The target was the bacterial divalent-cation tolerance protein CutA.

Target sequence: MSSRKIVLAYCTFPDRETAARICEILVREGTIACANVTTPHLAIYAWQGQVHKEEESAAWLKTTTTKKAALKERIRAIHPYQNPCLIFLDICDGLPDFLKWVYVQSL

Starting nanobody, numbered sequentially along the chain: DVQLVESGGGVVQPGGSLRLSCVASGYTFGINYTGWYRQAPGKEREKVAHIWGDFEGYYADSAKGRFTISRDESKNTVYLQMNSLRPEDTAAYYCRAIGGWGRPGYWGQGTLVTVSS

In silico complex, binder last:
């Protein structure tokens, strides 16, 4: 299976429980094949001239290139943020059977 | 410029009920994430419940079946209905809100709940 058909997405959430709930919805609906929800991390950002530090959680999402638009639309619809972090990374290589599994789960 | 003000705390006997309110100014609860947290003396602050969008509320195991989080958009208020209260529910309760851009997070000043016979 060509890695060019599979993408990795990174998305952040206000907490682990929110991340888990949204990822479960996305898996159940076939928008993503699987997700890895991380332990909480420190988010550091500037807002209105000040640097803020807040706890967040993230998830790594595996899906197909053709599902990118659907994933963006679904996150926009159900994510608690109006402008959440959702970015995609191209996959240069991977274990063929795993890439095939991701492709099949995201049809 | 954003303010969250909790109210509704007090002293109640075990098995009693209280309804906490969190009123926002400079912030609109809408579909945004809002949560209730609590901190008992000598313990770390812990999440009790949260809500966003049209989803059912999330509840910590200690709160399931006894507490209900809800939102009244017309009053820009989020509630925590607490039933069947136990002495271990004694804590300061805090409202937390996160803006629509996911930034910044806001906390209220807290409202004290004491459950004792």
């Amino acid at each position: 299976m060509s890695s060019r058909k599979i993408v990795l997405a990174y998305c952040t959430f206000p907490d682990r429980e929110t991340a888990a709930r949204i990822c479960e919805i996305l898996v159940r609906e076939g928008t993503i094949a699987c997700a890895n929800v991380t332990t909480p991390h420190l988010a550091i950002y500037a807002w209105q001239g000040q640097v803020h530090k807040e706890e967040e959680s993230a998830a790594w999402l595996k899906t197909t290139t053709t599902k990118k638009a659907a994933l963006k639309e679904r996150i926009r619809a159900i994510h608690p943020y109006q402008n959440p972090c959702l970015i995609f990374l191209d996959i240069c290589d991977g274990l063929p059977d795993f890439l095939k599994w991701v492709y099949v789960q995201s049809l | 410029d954003v303010q969250l003000v909790e109210s509704g705390g007090g002293v109640v006997q075990p098995g009693g009920s209280l309804r906490l309110s969190c009123v926002a100014s400079g912030y609109t609860f809408g579909i945004n994430y809002t949560g209730w947290y609590r901190q008992a003396p000598g313990k770390e602050r812990e999440k009790v419940a949260h809500i966003w969008g049209d989803f059912e509320g999330y509840y910590a195991d200690s709160a399931k079946g006894r507490f209900t989080i809800s939102r009244d958009e017309s009053k820009n208020t989020v509630y925590l209905q607490m039933n069947s209260l136990r002495p271990e529910d004694t804590a300061a309760y805090y409202c937390r809100a996160i803006g629509g851009w996911g930034r910044p997070g806001y906390w209220g000043q807290g409202t004290l709940v004491t459950v004792s016979s």

All structures, and every rise or fall in binding, were computed predictions that no measurement confirmed.

The first round made G99D+G100S in the binder's CDR3. Gly99 had no steady contact with the target, while Gly100 shared a backbone-to-backbone hydrogen bond with target Gln82. Predicted binding was stronger, and this variant became the parent sequence, the one on which further substitutions were made. Ser100 kept that bond, and Asp99 found no steady partner. Elsewhere, binder Asn32 and Trp101 gained hydrogen bonds to the backbones of target Pro80 and Asn83, respectively. Replacing two flexible glycines may have steadied the loop.

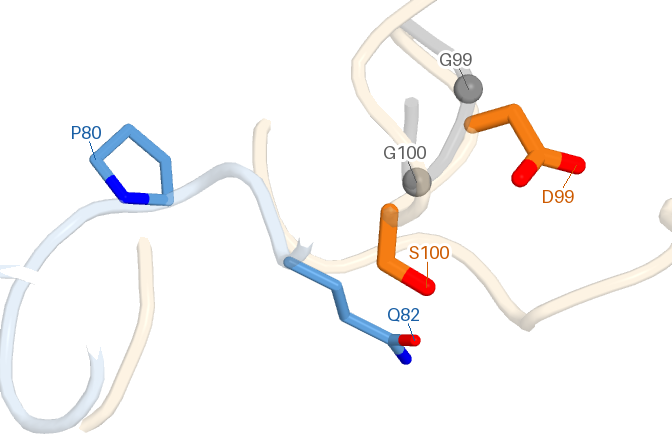
G99D+G100S near target Pro80 and Gln82, with old side chains in gray, new ones in orange and target residues in blue. Dashes in these pictures mark polar contacts in a single prediction; the text follows the consensus of the predictions, so the two can differ.

Round two combined N32R+Y33N+Y58F. In CDR1, Asn32 bonded to the backbone of target Pro80, and Tyr33 lay against target Pro14 while hydrogen-bonding to Asp15. In CDR2, Tyr58 touched target Glu17. The variant scored far below the parent sequence and was dropped. It could not be placed reliably on the target, so the loss could not be traced to any one contact.

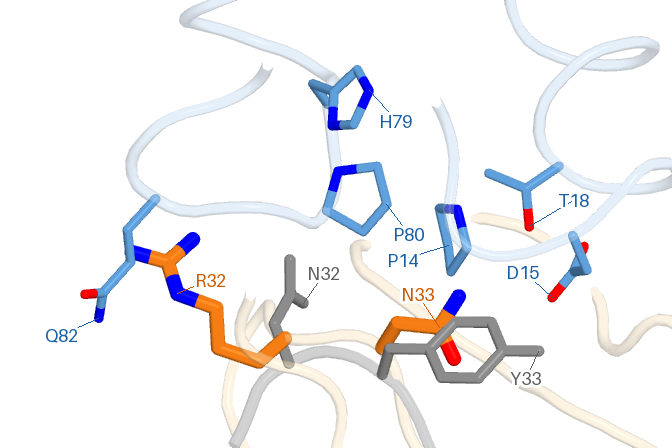
N32R and Y33N beside target Pro14, Asp15, Pro80 and Gln82.

Next came W52Y+S100G. CDR2's Trp52 sat among target Thr18, Arg21, Ile22 and Pro80 and hydrogen-bonded to the Ile78 backbone, while binder Ser100 held the backbone bond to target Gln82. Computed binding went down, and the parent sequence stayed. The modelled complex was uncertain. A hydroxyl in a largely nonpolar site or renewed loop flexibility could have been responsible.

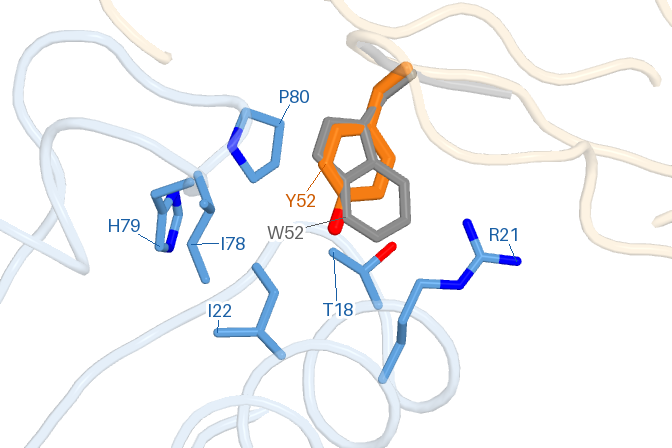
W52Y among target Thr18, Arg21, Ile22, Ile78 and Pro80.

W52S+F55Q changed the same tryptophan together with its CDR2 neighbor Phe55, which rested on target Arg21, Ile25 and Ile78. Predicted binding was much weaker, and neither substitution was kept. No dependable binding geometry emerged, but exchanging two aromatic rings for polar side chains probably removed much of the hydrophobic cover over the target's helices.

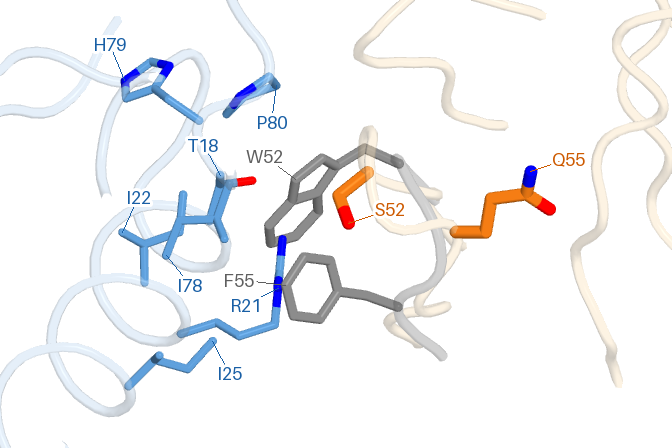
W52S+F55Q with target Arg21, Ile22, Ile25 and Ile78.

Round five made the single substitution P104I in CDR3, where the proline lay against target Tyr45 and Trp47. Computed binding went up sharply, giving a new parent sequence. Ile104 touched target His52 instead, and contacts shifted along the loop. Binder Gly102 gained a backbone hydrogen bond to target Tyr45, Ser100 met target Tyr81, and Trp101 met target Gln82. Some contacts were lost, including Trp101's backbone bond to target Asn83. Proline restricts the backbone, so replacing it plausibly let the loop settle better on this aromatic surface.

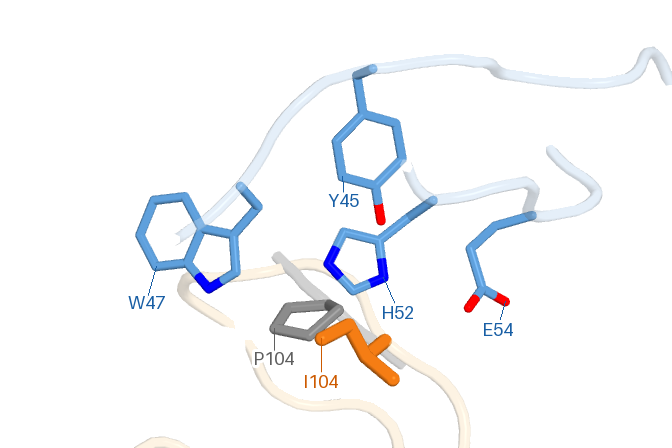
P104I near target Tyr45, Trp47, His52 and Glu54.

F55L+R103K altered two loops. Binder Phe55 covered target Arg21, Ile25 and Ile78. CDR3's Arg103 touched target Tyr45 and Tyr81, bonded to Tyr45 through its backbone, and formed a salt bridge with target Glu56. The pair scored far below the parent sequence and was discarded. Leu55 reached only target Arg21. Lys103 kept its hold on target Tyr45 but traded Tyr81 for Trp47 and lost the salt bridge. Uncovering the two target isoleucines was a likely cost, although the substitutions were not tested separately.

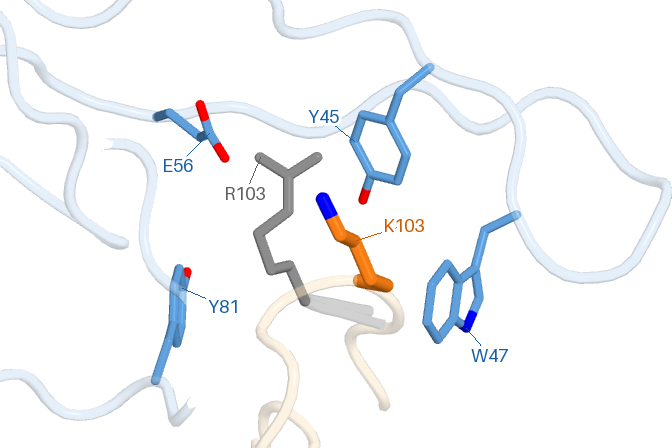
R103K with target Tyr45, Trp47, Glu56 and Tyr81.

In round seven, D54I+W101V replaced CDR2's Asp54, which had no stable target contact, and CDR3's Trp101, which leaned on target Trp47 and Gln82. Predicted binding was weaker, so the parent sequence stood. Val101 touched the same two residues, and binder Ser100 added a hydrogen bond to target Gln82. These contacts did not explain the decline.

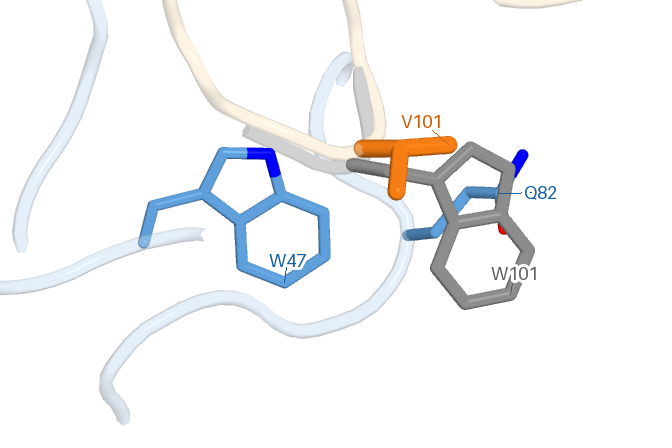
W101V beside target Trp47 and Gln82.

I98L exchanged one isomer for another in CDR3, where Ile98 only grazed target Pro14 and Tyr81. Computed binding went down, and isoleucine was retained. Leu98 made fuller contact with both residues, while binder Arg96 lost its salt bridge to target Glu54. The different branching may have disturbed the loop, but the cause was unclear.

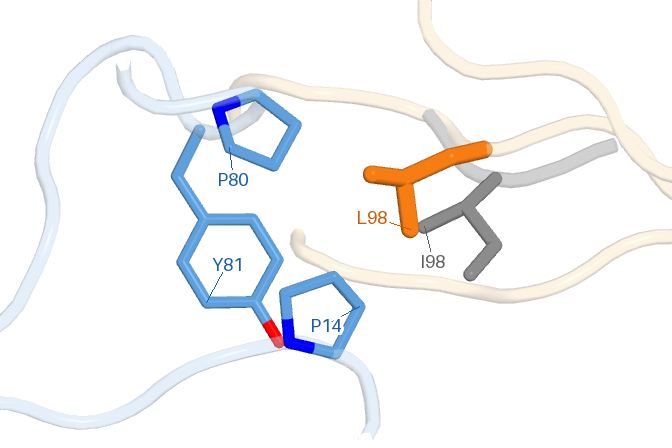
I98L near target Pro14, Pro80 and Tyr81.

Round nine tried G30N at a CDR1 position with no lasting target contact. It scored about level with the parent sequence and was not adopted. Asn30 likewise found no partner. Binder Lys47 and Trp101 gained packing against target Glu17 and Asn83, respectively, and binder Arg96 lost its salt bridge, with no evident net effect.

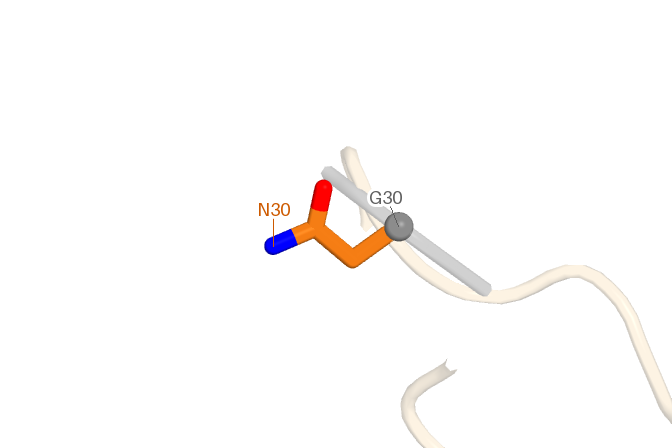
G30N, with no target residue close enough to be drawn.

W52F returned to the binder tryptophan that lay among target Thr18, Arg21, Ile22 and Pro80 and bonded to the Ile78 backbone. Predicted binding was essentially unchanged, and the parent sequence was kept. Phe52 gave up the hydrogen bond and the contact with target Arg21 but preserved the rest. This suggested that nonpolar ring packing mattered more here than the bond donated by the indole.

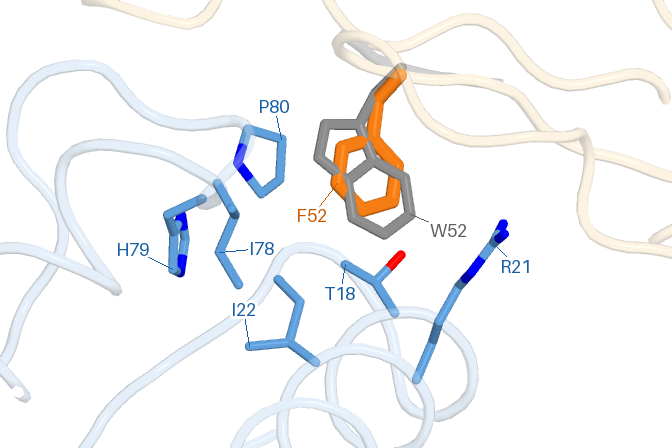
W52F among target Thr18, Arg21, Ile22, Ile78 and Pro80.

The following round, N32H, replaced the CDR1 asparagine that hydrogen-bonded to the backbone of target Pro80. The variant scored below the parent sequence and was set aside. His32 bonded to target Gln82 instead. The two bonds were apparently not interchangeable, perhaps because the compact amide fitted beside the target backbone better than a ring did.

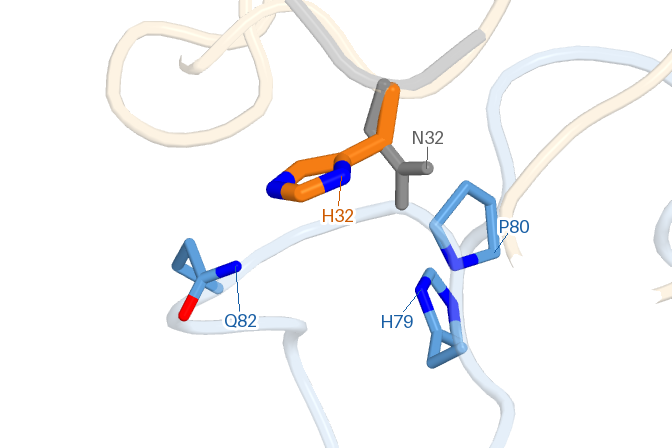
N32H beside target His79, Pro80 and Gln82.

Round twelve brought together N32R+Y33P+I104F. Binder Asn32 held its bond to target Pro80, Tyr33 engaged target Pro14 and Asp15, and Ile104 touched target His52. Computed binding went down steeply, and all three were rejected. The placement was too uncertain for new contacts to be read. Proline could supply neither tyrosine's aromatic ring nor its hydroxyl, though the two bulkier replacements might also have contributed.

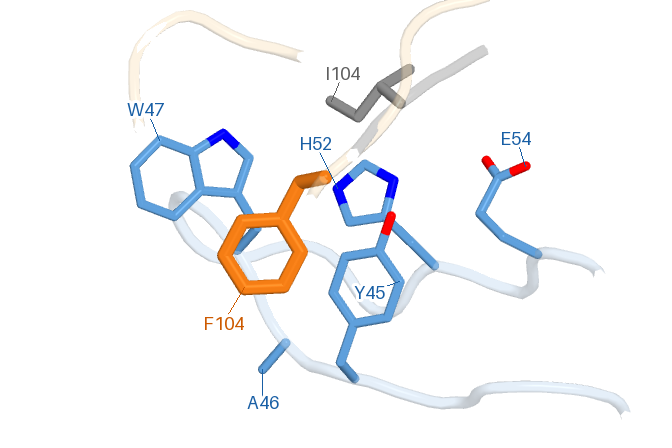
I104F near target Tyr45, Trp47, His52 and Glu54.

W101L+G102S+R103G rewrote three consecutive CDR3 residues. Trp101 touched target Trp47 and Gln82, and Gly102 and Arg103 both made backbone bonds to target Tyr45. Arg103 also lay against target Tyr45 and Tyr81 and paired with target Glu56. Predicted binding held about steady, leaving the parent sequence in place. Leu101 kept the tryptophan's partners, Ser102 kept its bond and added contact with target Trp47, and Gly103 only brushed the surface. Binder Ser100 also engaged target Gln82 more fully. Either the arginine contributed little, or these gains offset its removal.

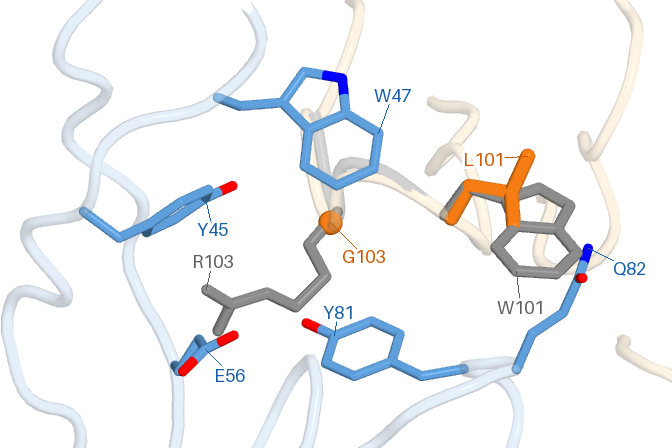
W101L and R103G with target Tyr45, Trp47, Glu56, Tyr81 and Gln82.

At the base of CDR3, R96H replaced the arginine that formed a salt bridge with target Glu54. The variant scored about the same as the parent sequence and was not carried forward. His96 made no steady target contact, so the bridge appeared dispensable. Surface charge pairs often add little, because water already solvates both partners well.

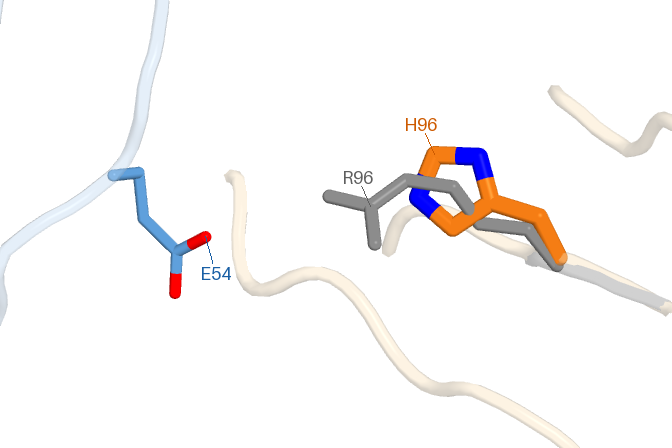
R96H near target Glu54.

Round fifteen combined G30N+W52F+G102S. Binder Gly30 had no steady partner, Trp52 occupied its site between the target's helices and Pro80, and Gly102 bonded through its backbone to target Tyr45. Predicted binding was stronger, and all three entered the parent sequence. Asn30 remained unengaged, Phe52 rested on target Thr18, Ile22 and Pro80, and Ser102 kept its bond while adding contact with target Trp47. Binder Trp101 reached target Asn83, and Arg103 lost its backbone bond to target Tyr45. Each substitution had already appeared in a neutral round, so small effects may have added up, with none clearly responsible alone.

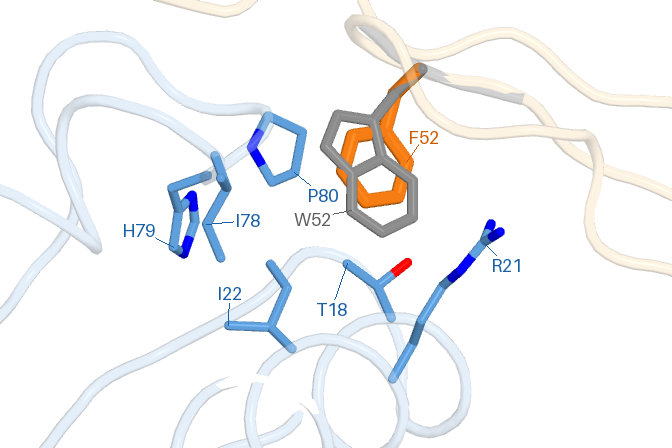
W52F with target Thr18, Ile22, Ile78 and Pro80.

S100Y enlarged the CDR3 serine that sat against target Tyr81 and Gln82 and shared a backbone bond with the latter. Computed binding went down, so serine stayed. Tyr100 preserved those contacts and also reached target Pro80, but binder Asn32 lost its bond to that proline, and Trp101 lost contact with target Asn83. The large ring may have crowded its CDR1 neighbor.

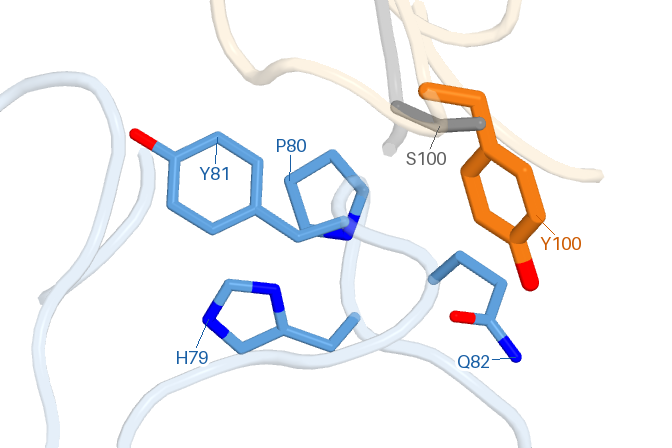
S100Y beside target His79, Pro80, Tyr81 and Gln82.

E56W+S102F+G105H changed three binder residues that hydrogen-bonded through their backbones: CDR2's Glu56 to target Arg21, and CDR3's Ser102 and Gly105 to target Tyr45 and Glu54, respectively. Ser102 also touched target Trp47. This variant scored far below the parent sequence and was dropped. No trustworthy arrangement of the complex was found. Backbone bonds require a close approach, which one or more of the bulky side chains may have blocked.

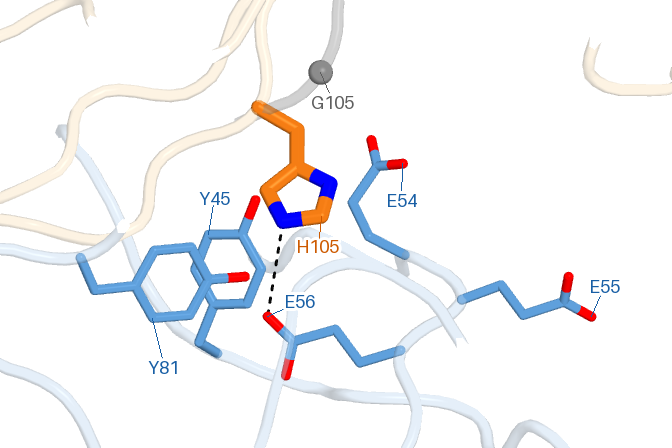
G105H near target Tyr45, Glu54, Glu56 and Tyr81.

Round eighteen introduced Y33K+H50K. Binder Tyr33 lay against target Pro14 and Asp15 and hydrogen-bonded to the aspartate, while CDR2's His50 touched target Glu17. Predicted binding was much weaker, and the parent sequence was retained. Lys33 turned to target Pro80, and Lys50 formed a salt bridge with target Asp15 and a hydrogen bond to Thr18. Meanwhile, binder Asn32 and Phe52 lost their contacts with target Pro80, and framework Lys47 lost its bridge to target Asp15. The new lysines seemed to compete for partners that the binder already held.

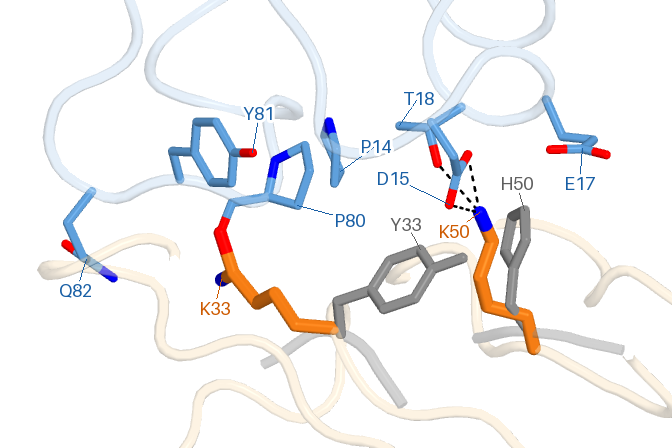
Y33K+H50K with target Pro14, Asp15, Glu17, Thr18 and Pro80.

The best design overall came from round fifteen. It carried G30N+W52F+G99D+G100S+G102S+P104I, and its predicted binding was much stronger than that of the starting nanobody, with a confidently modelled interface.

Final sequence: DVQLVESGGGVVQPGGSLRLSCVASGYTFNINYTGWYRQAPGKEREKVAHIFGDFEGYYADSAKGRFTISRDESKNTVYLQMNSLRPEDTAAYYCRAIDSWSRIGYWGQGTLVTVSS

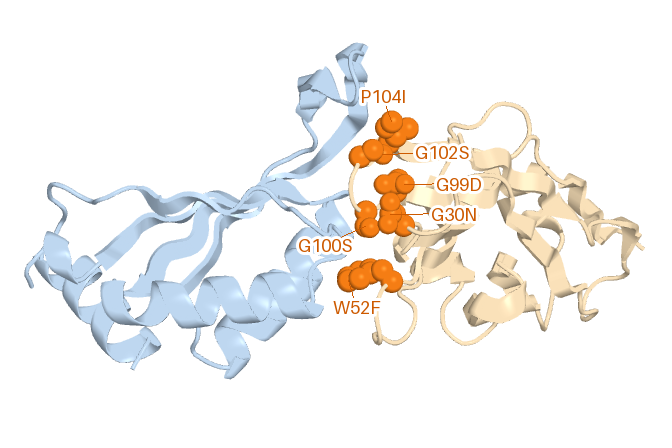
The whole final complex, with the target in pale blue, the binder in pale orange and side chains that differ from the start as orange spheres.

Against CutA's helices, the predictions favored two aromatic side chains in CDR2: phenylalanine or tryptophan at binder position 52, over target Thr18, Ile22 and nearby Pro80, and phenylalanine at 55, over target Arg21, Ile25 and Ile78. In CDR1 they favored Asn32, bonded to the target Pro80 backbone, and Tyr33, against target Pro14 and Asp15. The evidence for positions 33 and 55 came only from combined substitutions.

In CDR3, the predictions favored a loop making backbone hydrogen bonds to target Gln82, Tyr45 and Glu54, with small residues at binder positions 100, 102 and 105. Isoleucine in place of proline at 104 gave the clearest single gain, and isoleucine outscored leucine at 98. Position 101 accepted tryptophan or, in combination, leucine against target Trp47, and the salt bridges from binder Arg96 and Arg103 did not appear essential. The predictions disfavored variants that stripped away the CDR1 or CDR2 rings, put bulk at the close backbone contacts, or added lysines beside an acidic patch that binder Lys47 already served.